Side-chain substitutions in a minibinder against a DUF1579 domain-containing protein

The target was a DUF1579 domain-containing protein, represented by this sequence: MLTPMTADPRTMLADLFVADGPRPEFAEPFQVFAPLIGSWDLDVRWYDEAGAVVRQTEGEWHFGWALDGRAVADIWITPSRARRPVDGDGEWGLSIRLYDPELGGFRSTWMGPKHAFVMTFIGRSGEDWITLEAREPTAHRTRWMFTGITPTGFHWRNEDESADGTITLRQTFTAIRRQPQS

The starting design was a 69-residue minibinder: MREALKDLLRELVRRRDLTIVEVRRRIRRFAREHGTPFEVIFYKYRKLYPLRGADDERFDRALERLVGE

The predicted pose of the binder on its target:
């Protein structure tokens, strides 16, 4: 398929990055991501050590097929672009998810420009859930989880596990699918 | 040592005029001076950042827990 790669060099990267679907060899491994494809409105919450909400905002999350169907990518934005930032402290982040057949799971990378932060994860999944275990050397083990994935909604959370096994909830999203544009 | 780390993290999280480049530079300097891994300090910075607007009591409680493990 020769797309308009030579028509406008300014859009060349985007045209090469975005894909219409997974390659055949990745369709089955990425089945759990298929219902995530598209756009989501988020209720984003952060928690203190006692489990109380200390910050809440609206966000948006956009998943797509990428890299000629070899990956799933997503862009996470908080607060949502439709809202002016109240404190001017908005954040954009990118994740790219690869299937590793030798692992039988995913390798996922979060890239957050706000803090110049890159974090890598090993992913596992079932019918309607995805668990990402962080591989960065930190004092705590960080786990990110998608749960209850349906075509219209899902939940997400960020937990830290301390050395003694104590689980601290750091952040949650409640996601509702944004109306598709066609 | 613990007090120095708390002072650093409080400053980095609550000052609104620091760029991330300067934040990372200061963490790197502290890590060299005290023999504490950069990634451990940066982890604590990230976990405190959402609390930068919290009242002092709540912020300080979180700071104590993260620094003390």
């Amino acid at each position: 398929m020769l797309t308009p790669m030579t028509a406008d060099p300014r859009t060349m990267l985007a045209d090469l990055f975005v894909a219409d679907g997974p390659r055949p060899e990745f369709a089955e491994p990425f089945q759990v991501f298929a219902p995530l494809i598209g756009s989501w409105d988020l209720d984003v919450r952060w928690y203190d050590e006692a489990g109380a909400v200390v910050r809440q905002t609206e966000g948006e999350w956009h998943f797509g097929w990428a890299l000629d169907g070899r990956a799933v990518a997503d862009i996470w934005i908080t607060p949502s672009r439709a809202r002016r930032p109240v404190d001017g402290d908005g954040e954009w982040g990118l994740s790219i998810r690869l299937y590793d057949p030798e692992l039988g799971g995913f390798r996922s990378t979060w890239m957050g420009p706000k803090h110049a932060f890159v974090m890598t994860f090993i992913g596992r999944s079932g019918e309607d859930w995805i668990t990402l275990e962080a591989r960065e050397p930190t004092a705590h083990r960080t786990r990110w989880m998608f749960t209850g994935i349906t075509p219209t909604g899902f939940h997400w959370r960020n937990e830290d596990e301390s050395a003694d096994g104590t689980i601290t909830l750091r952040q949650t999203f409640t996601a509702i699918r944004r109306q598709p544009q066609s | 040592m613990r007090e120095a780390l708390k002072d650093l993290l409080r400053e980095l999280v609550r000052r609104r005029d620091l760029t991330i480049v300067e934040v990372r530079r200061r963490i790197r300097r502290f890590a060299r001076e005290h023999g504490t891994p950069f990634e451990v300090i940066f982890y604590k910075y990230r976990k405190l950042y959402p609390l930068r607007g919290a009242d002092d009591e709540r912020f300080d409680r979180a700071l104590e827990r993260l620094v003390g493990e």

The site lay on the target's strands and adjoining loops. It included a stretch from Trp46 to Arg55 bearing the acidic Asp48 and Glu49, a segment from Lys114 to Met119 bearing the rings of His115 and Phe117, and a polar group comprising His140, Thr142, Asp160 and Arg170. All complexes were modelled and all binding outcomes predicted from them, not measured. The starting design, which could not be placed reliably on the target, served as the current lead until a variant surpassed it.

The first round introduced Arg24Gln in binder helix 2 and Tyr49Trp in helix 3, and predicted binding was weaker. Neither design had a dependable position on the target, so contacts could not explain the difference. Both mutations were dropped.

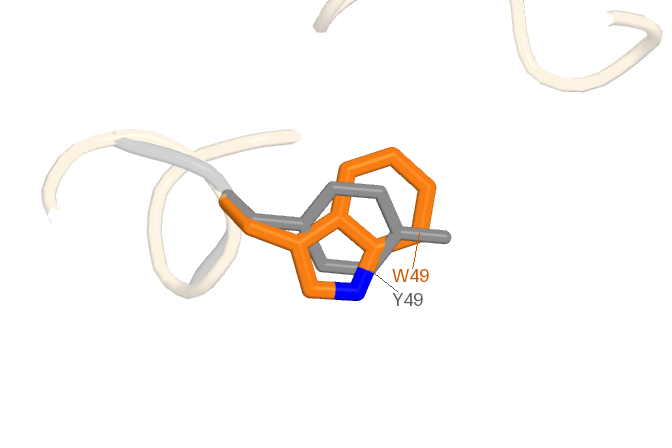
Tyr49Trp, with the old binder superimposed on the new pose, the old side chain gray and the new one orange; target residues, blue in close-ups, are too distant to be drawn here. Throughout, dashed lines are the polar contacts of just the one model drawn; the text counts only contacts that most of the models share.

In the second round, Arg46Ser and Arg52Val, both in helix 3, were predicted to impair binding. The placement remained uncertain, leaving no interface from which to infer a cause, and the starting design was retained.

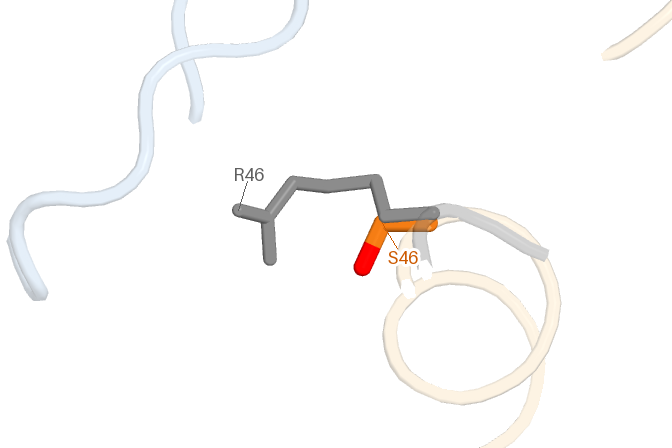
Arg46Ser, with the old binder superimposed on the new pose and no target residue near enough to show.

The third round made a single mutation in helix 3, Phe42His, which was predicted to boost binding greatly. The binder now adopted a well-defined pose, in which His42 formed a hydrogen bond to the backbone of target His115 and rested against target Phe117. Histidine keeps a flat ring but adds nitrogens capable of hydrogen bonding, and this directional interaction plausibly helped fix the helix in place. The variant became the current lead.

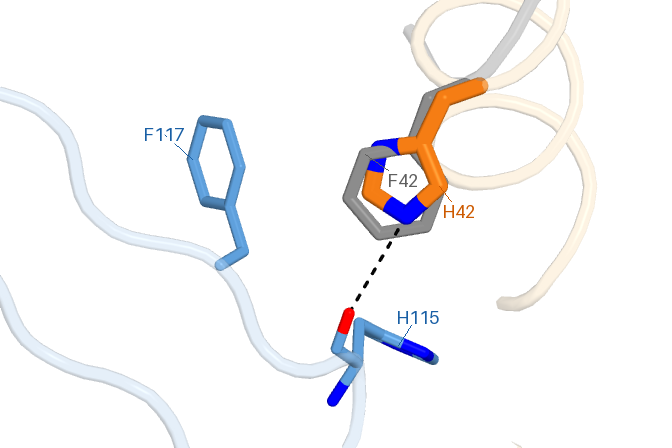
Phe42His beside target His115 and Phe117.

With Arg24Lys and Glu69Met in the fourth round, the design was far less likely to bind, by the model. In the current lead, Arg24 had touched target Ala116, while the C-terminal Glu69 lay against target His140 and hydrogen-bonded to it. The variant had no reliable pose and was discarded. Methionine cannot reproduce a carboxylate's hydrogen bonding, although the change at position 24 may also have contributed.

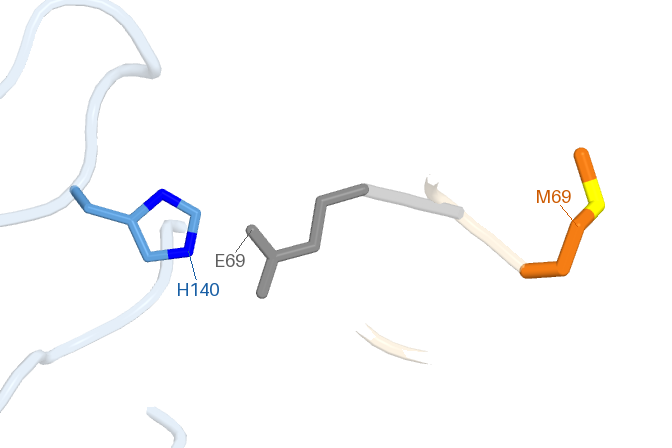
Glu69Met near target His140, with the variant overlaid on the earlier design's pose.

The fifth round paired Leu51Phe in helix 3 with Arg65Lys in helix 4, and predicted binding was much stronger. Both positions kept their partners: residue 51 met target Asp48 and Val54, and residue 65 met target Glu49. Binder Glu69 meanwhile lost its hold on target His140. A phenyl ring may cover the surface around Val54 better than leucine, but the contacts did not explain the gain or show which mutation produced it. Both were carried forward.

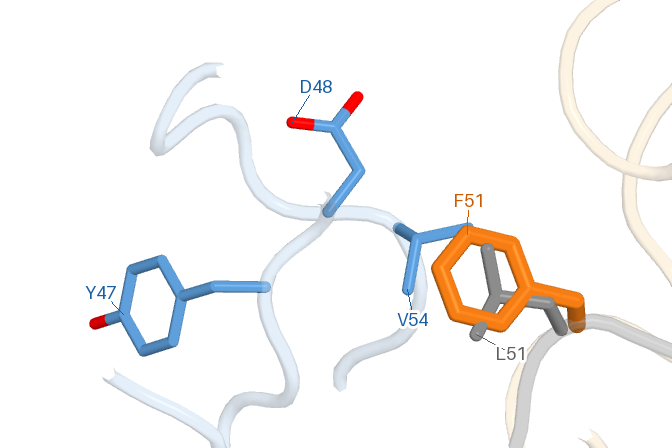
Leu51Phe with target Tyr47, Asp48 and Val54.

Tyr43Arg, tested alone in the sixth round, was predicted to diminish binding sharply. From helix 3, the tyrosine had packed against target Glu136, Thr138 and His140 and hydrogen-bonded to Asp160 and Arg170. With arginine, the model no longer settled on a trustworthy complex. Although arginine might pair with Asp160, it removes a rigid ring and could bring positive charge near Arg170, either of which may have been costly. Tyr43 was kept.

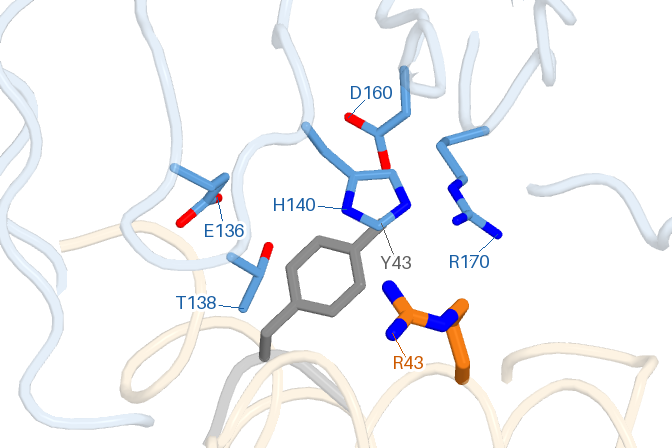
Tyr43Arg overlaid on the earlier design's pose, among target Glu136, Thr138, His140, Asp160 and Arg170.

The seventh round changed neighbouring residues of helix 3, Arg46Tyr and Lys47Leu, and was predicted to improve binding. Tyr46 retained packing against target His115 and Phe117 while giving up the arginine's salt bridge to Glu136. Leu47 likewise gave up a salt bridge to target Asp160, but stayed against Arg170 without placing a like charge beside it. Aromatic packing and relief of repulsion may together have outweighed the lost ion pairs.

Nearby contacts also shifted. Binder Tyr43 gained packing with target Phe117 and Met119 and a hydrogen bond to Thr142, losing its contact with Glu136 and its hydrogen bond to Arg170. Binder Val40 left target Thr138. The double mutant became the current lead.

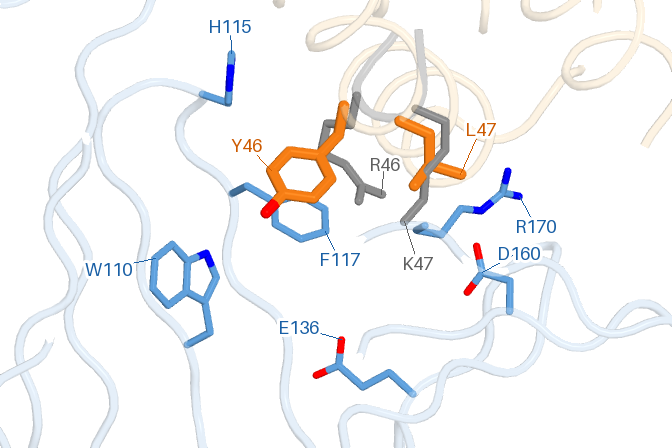
Arg46Tyr and Lys47Leu with target Trp110, His115, Phe117, Glu136, Asp160 and Arg170.

Phe51Arg and Glu69Arg followed in the eighth round and made predicted binding far weaker. In the current lead, Phe51 covered target Asp48 and Val54, while Glu69 again engaged target His140 and also formed a salt bridge with Arg170. The variant could not be positioned with confidence and was rejected. Charge reversal near Arg170 and loss of a nonpolar ring beside Val54 were both plausible causes.

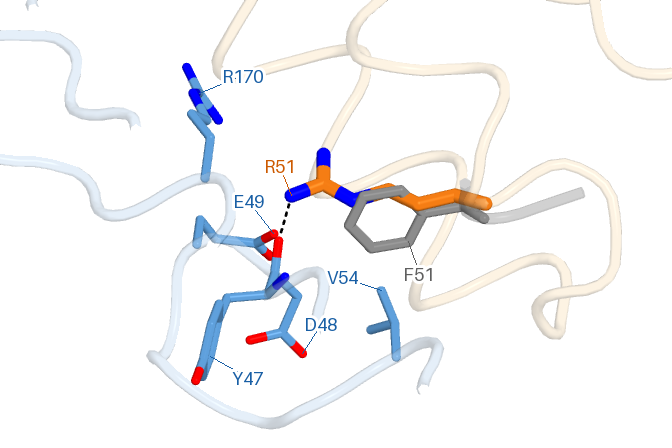
Phe51Arg with target Tyr47, Asp48, Glu49, Val54 and Arg170.

In the ninth round, Leu47Phe was predicted to impair binding severely. Phenylalanine still lay against target Arg170, but binder Tyr43 lost its packing with target Asp160, and binder Glu69 lost its salt bridge to Arg170. The larger ring probably disturbed its neighbours, suggesting that this position had limited room. Leucine remained.

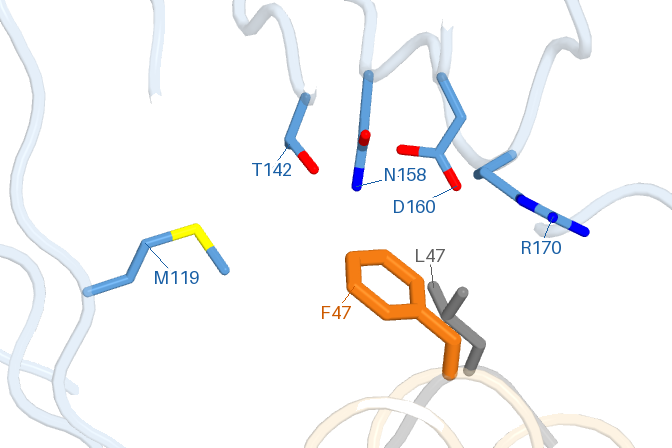
Leu47Phe among target Met119, Thr142, Asn158, Asp160 and Arg170.

The tenth round combined Tyr46Met with Arg58Phe, leaving the design much less likely to bind, by the model. Met46 preserved contact with target His115 and Phe117. In helix 4, however, Arg58 had made a salt bridge to target Asp48, a hydrogen bond to the Val53 backbone and contact with Val54, whereas Phe58 only grazed Asp48. Binder Arg61 also lost its salt bridge to target Glu49, and binder Tyr43 left target Phe117, though binder Val40 regained target Thr138. The missing polar interactions offered a likely explanation, without excluding a cost from Met46. Neither mutation was kept.

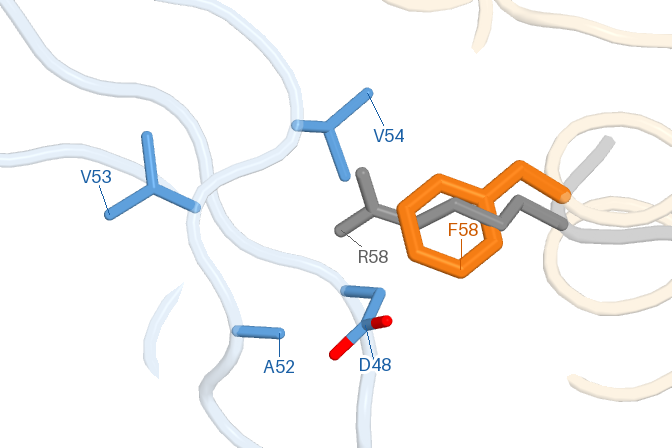
Arg58Phe beside target Asp48, Ala52, Val53 and Val54.

Arg58His was the sole mutation of the eleventh round, and predicted binding was weaker. Histidine hydrogen-bonded to target Asp48 and still touched Val54, but the salt bridge and the bond to the Val53 backbone were gone. Being shorter and usually neutral, it appeared to replace arginine only in part, and the current lead stood.

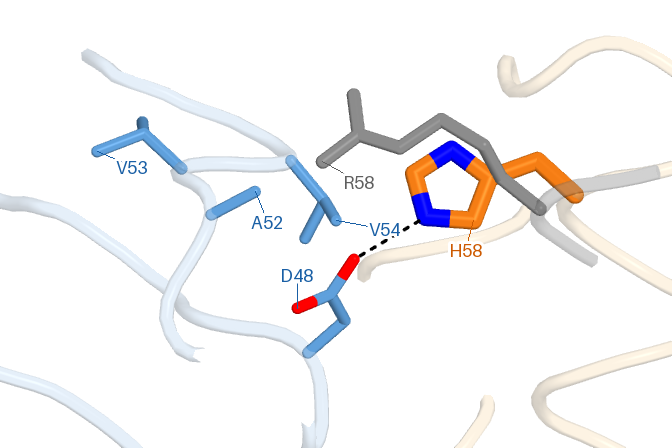
Arg58His with target Asp48, Ala52, Val53 and Val54.

The twelfth round introduced Tyr45Ser in helix 3 together with Glu69Asn, a pair predicted to diminish binding greatly. Tyr45 had both packed against and hydrogen-bonded to target His115, whereas serine made no persistent contact. Asn69 merely brushed target Ala139, His140 and Ser162, without the glutamate's hydrogen bond or salt bridge. A new contact between binder Ile20 and target Ala116 evidently did not compensate. Shorter reach at either position, or the missing charge, could account for the result, and the variant was set aside.

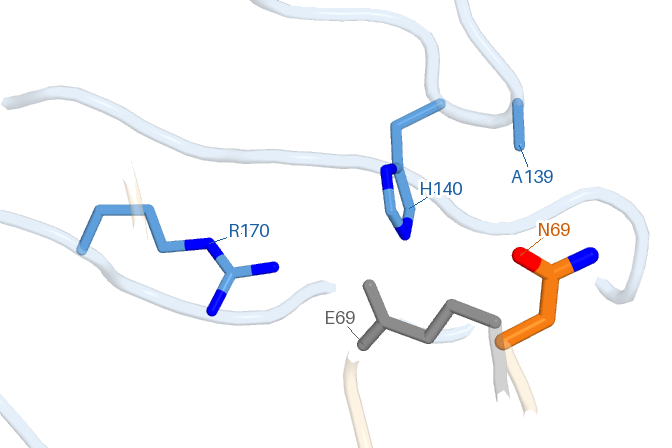
Glu69Asn near target Ala139, His140 and Arg170.

Tyr49Thr, in the thirteenth round, made the design less likely to bind, by the model. The tyrosine had spanned target Lys114 and His115, but threonine reached only His115, and binder Tyr45 lost its hydrogen bond to that histidine. The larger residue may therefore have both covered the target loop and supported its neighbour one helical turn away. It was retained.

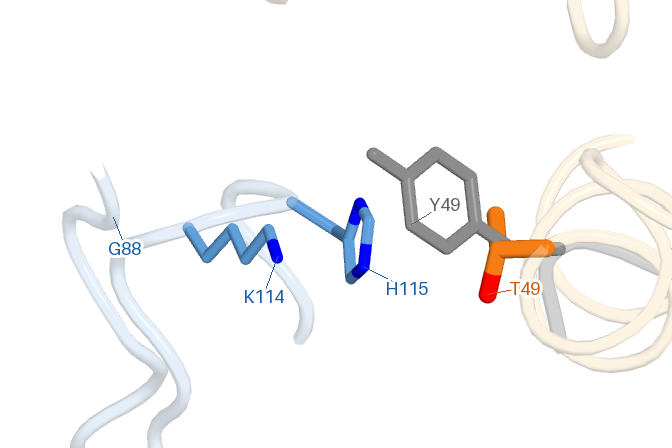
Tyr49Thr with target Gly88, Lys114 and His115.

For Tyr46Arg and Glu69Arg in the fourteenth round, predicted binding was much weaker. The restored Arg46 touched target Phe117 but not His115, and the hydrogen bond from binder Tyr45 to His115 disappeared. Arg69 found no lasting partner in place of target His140 and Arg170. These losses were consistent with a preference for tyrosine at 46 and an acid at 69, although their shares could not be separated. The current lead was unchanged.

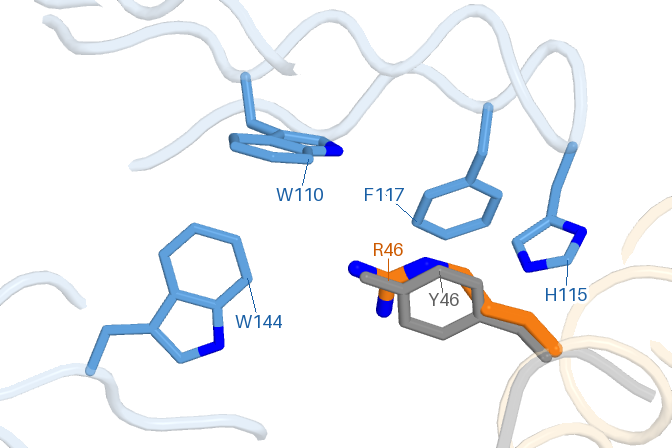
Tyr46Arg among target Trp110, His115, Phe117 and Trp144.

The fifteenth round tested Phe51Trp, which was predicted to impair binding substantially. Like phenylalanine, tryptophan sat against target Asp48 and Val54, but binder Arg58 lost both its hydrogen bond to the target Val53 backbone and its contact with Val54. Because binder residues 51 and 58 shared this surface, the bulkier indole may have displaced the arginine. The mutation was not adopted.

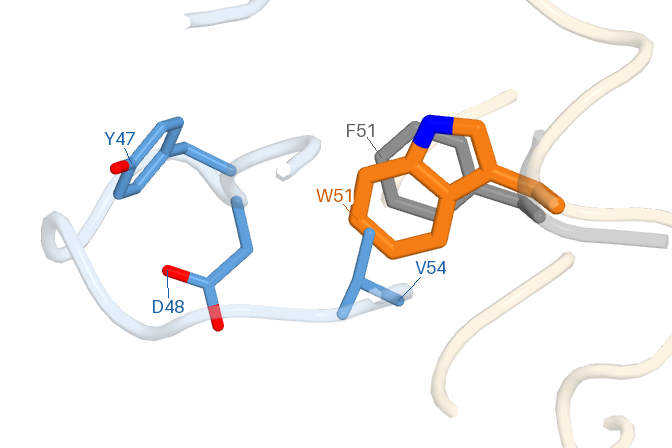
Phe51Trp beside target Tyr47, Asp48 and Val54.

In the sixteenth round, Tyr49Ala and Phe51Val were predicted to diminish binding by a wide margin. They removed the rings that had covered target Lys114 and His115 on one side and Asp48 and Val54 on the other, and the binder's placement became uncertain. The smaller side chains presumably offered too little packing surface, though either mutation might have dominated. Both were discarded.

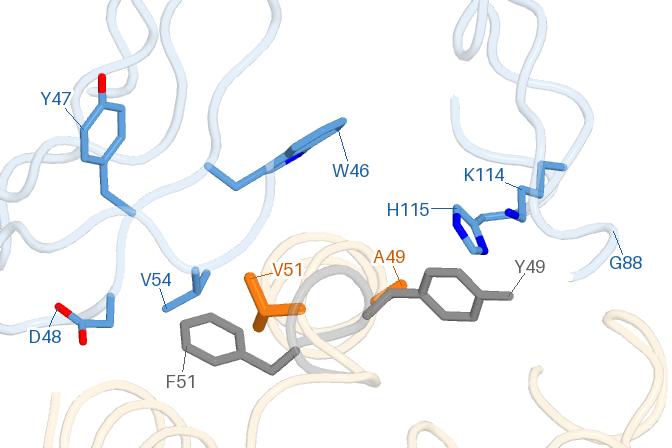
Phe51Val and Tyr49Ala with target Trp46, Tyr47, Asp48, Val54, Gly88, Lys114 and His115.

The best design overall was thus that of the seventh round, carrying Phe42His, Arg46Tyr, Lys47Leu, Leu51Phe and Arg65Lys. Its interface was modelled with confidence, and its predicted binding was far stronger than that of the starting design.

Its sequence was: MREALKDLLRELVRRRDLTIVEVRRRIRRFAREHGTPFEVIHYKYYLLYPFRGADDERFDRALEKLVGE

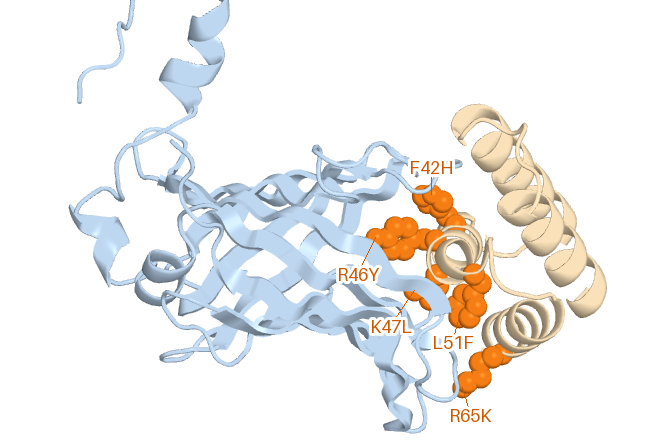
The whole final complex, with the target pale blue, the binder pale orange and side chains differing from the start as orange spheres.

Taken together, the predictions favoured an interface centred on binder helix 3, with rings gathered around target His115 and Phe117. Histidine at 42, able to bond to the target backbone, gave the only gain traceable to a single mutation. Tyrosine was preferred at 43, where it bridged nonpolar and hydrogen-bonding partners, and at 49, with support from paired mutations for tyrosines at 45 and 46. Leucine suited position 47 beside target Arg170, and phenylalanine suited 51 over target Val54.

Around this core, the predictions favoured complementary charges: arginine at binder position 58 facing target Asp48 and, on paired evidence only, glutamate at 69 facing target His140 and Arg170. Binder Arg16 and Arg61 also formed salt bridges, to target Asp87 and Glu49 respectively, but were never varied. The changes to avoid, by the model, were trading interface rings for small residues or arginine, removing the complementary charges, and enlarging position 47 to phenylalanine or 51 to tryptophan, where the new side chain kept its own contacts while its neighbours lost some of theirs.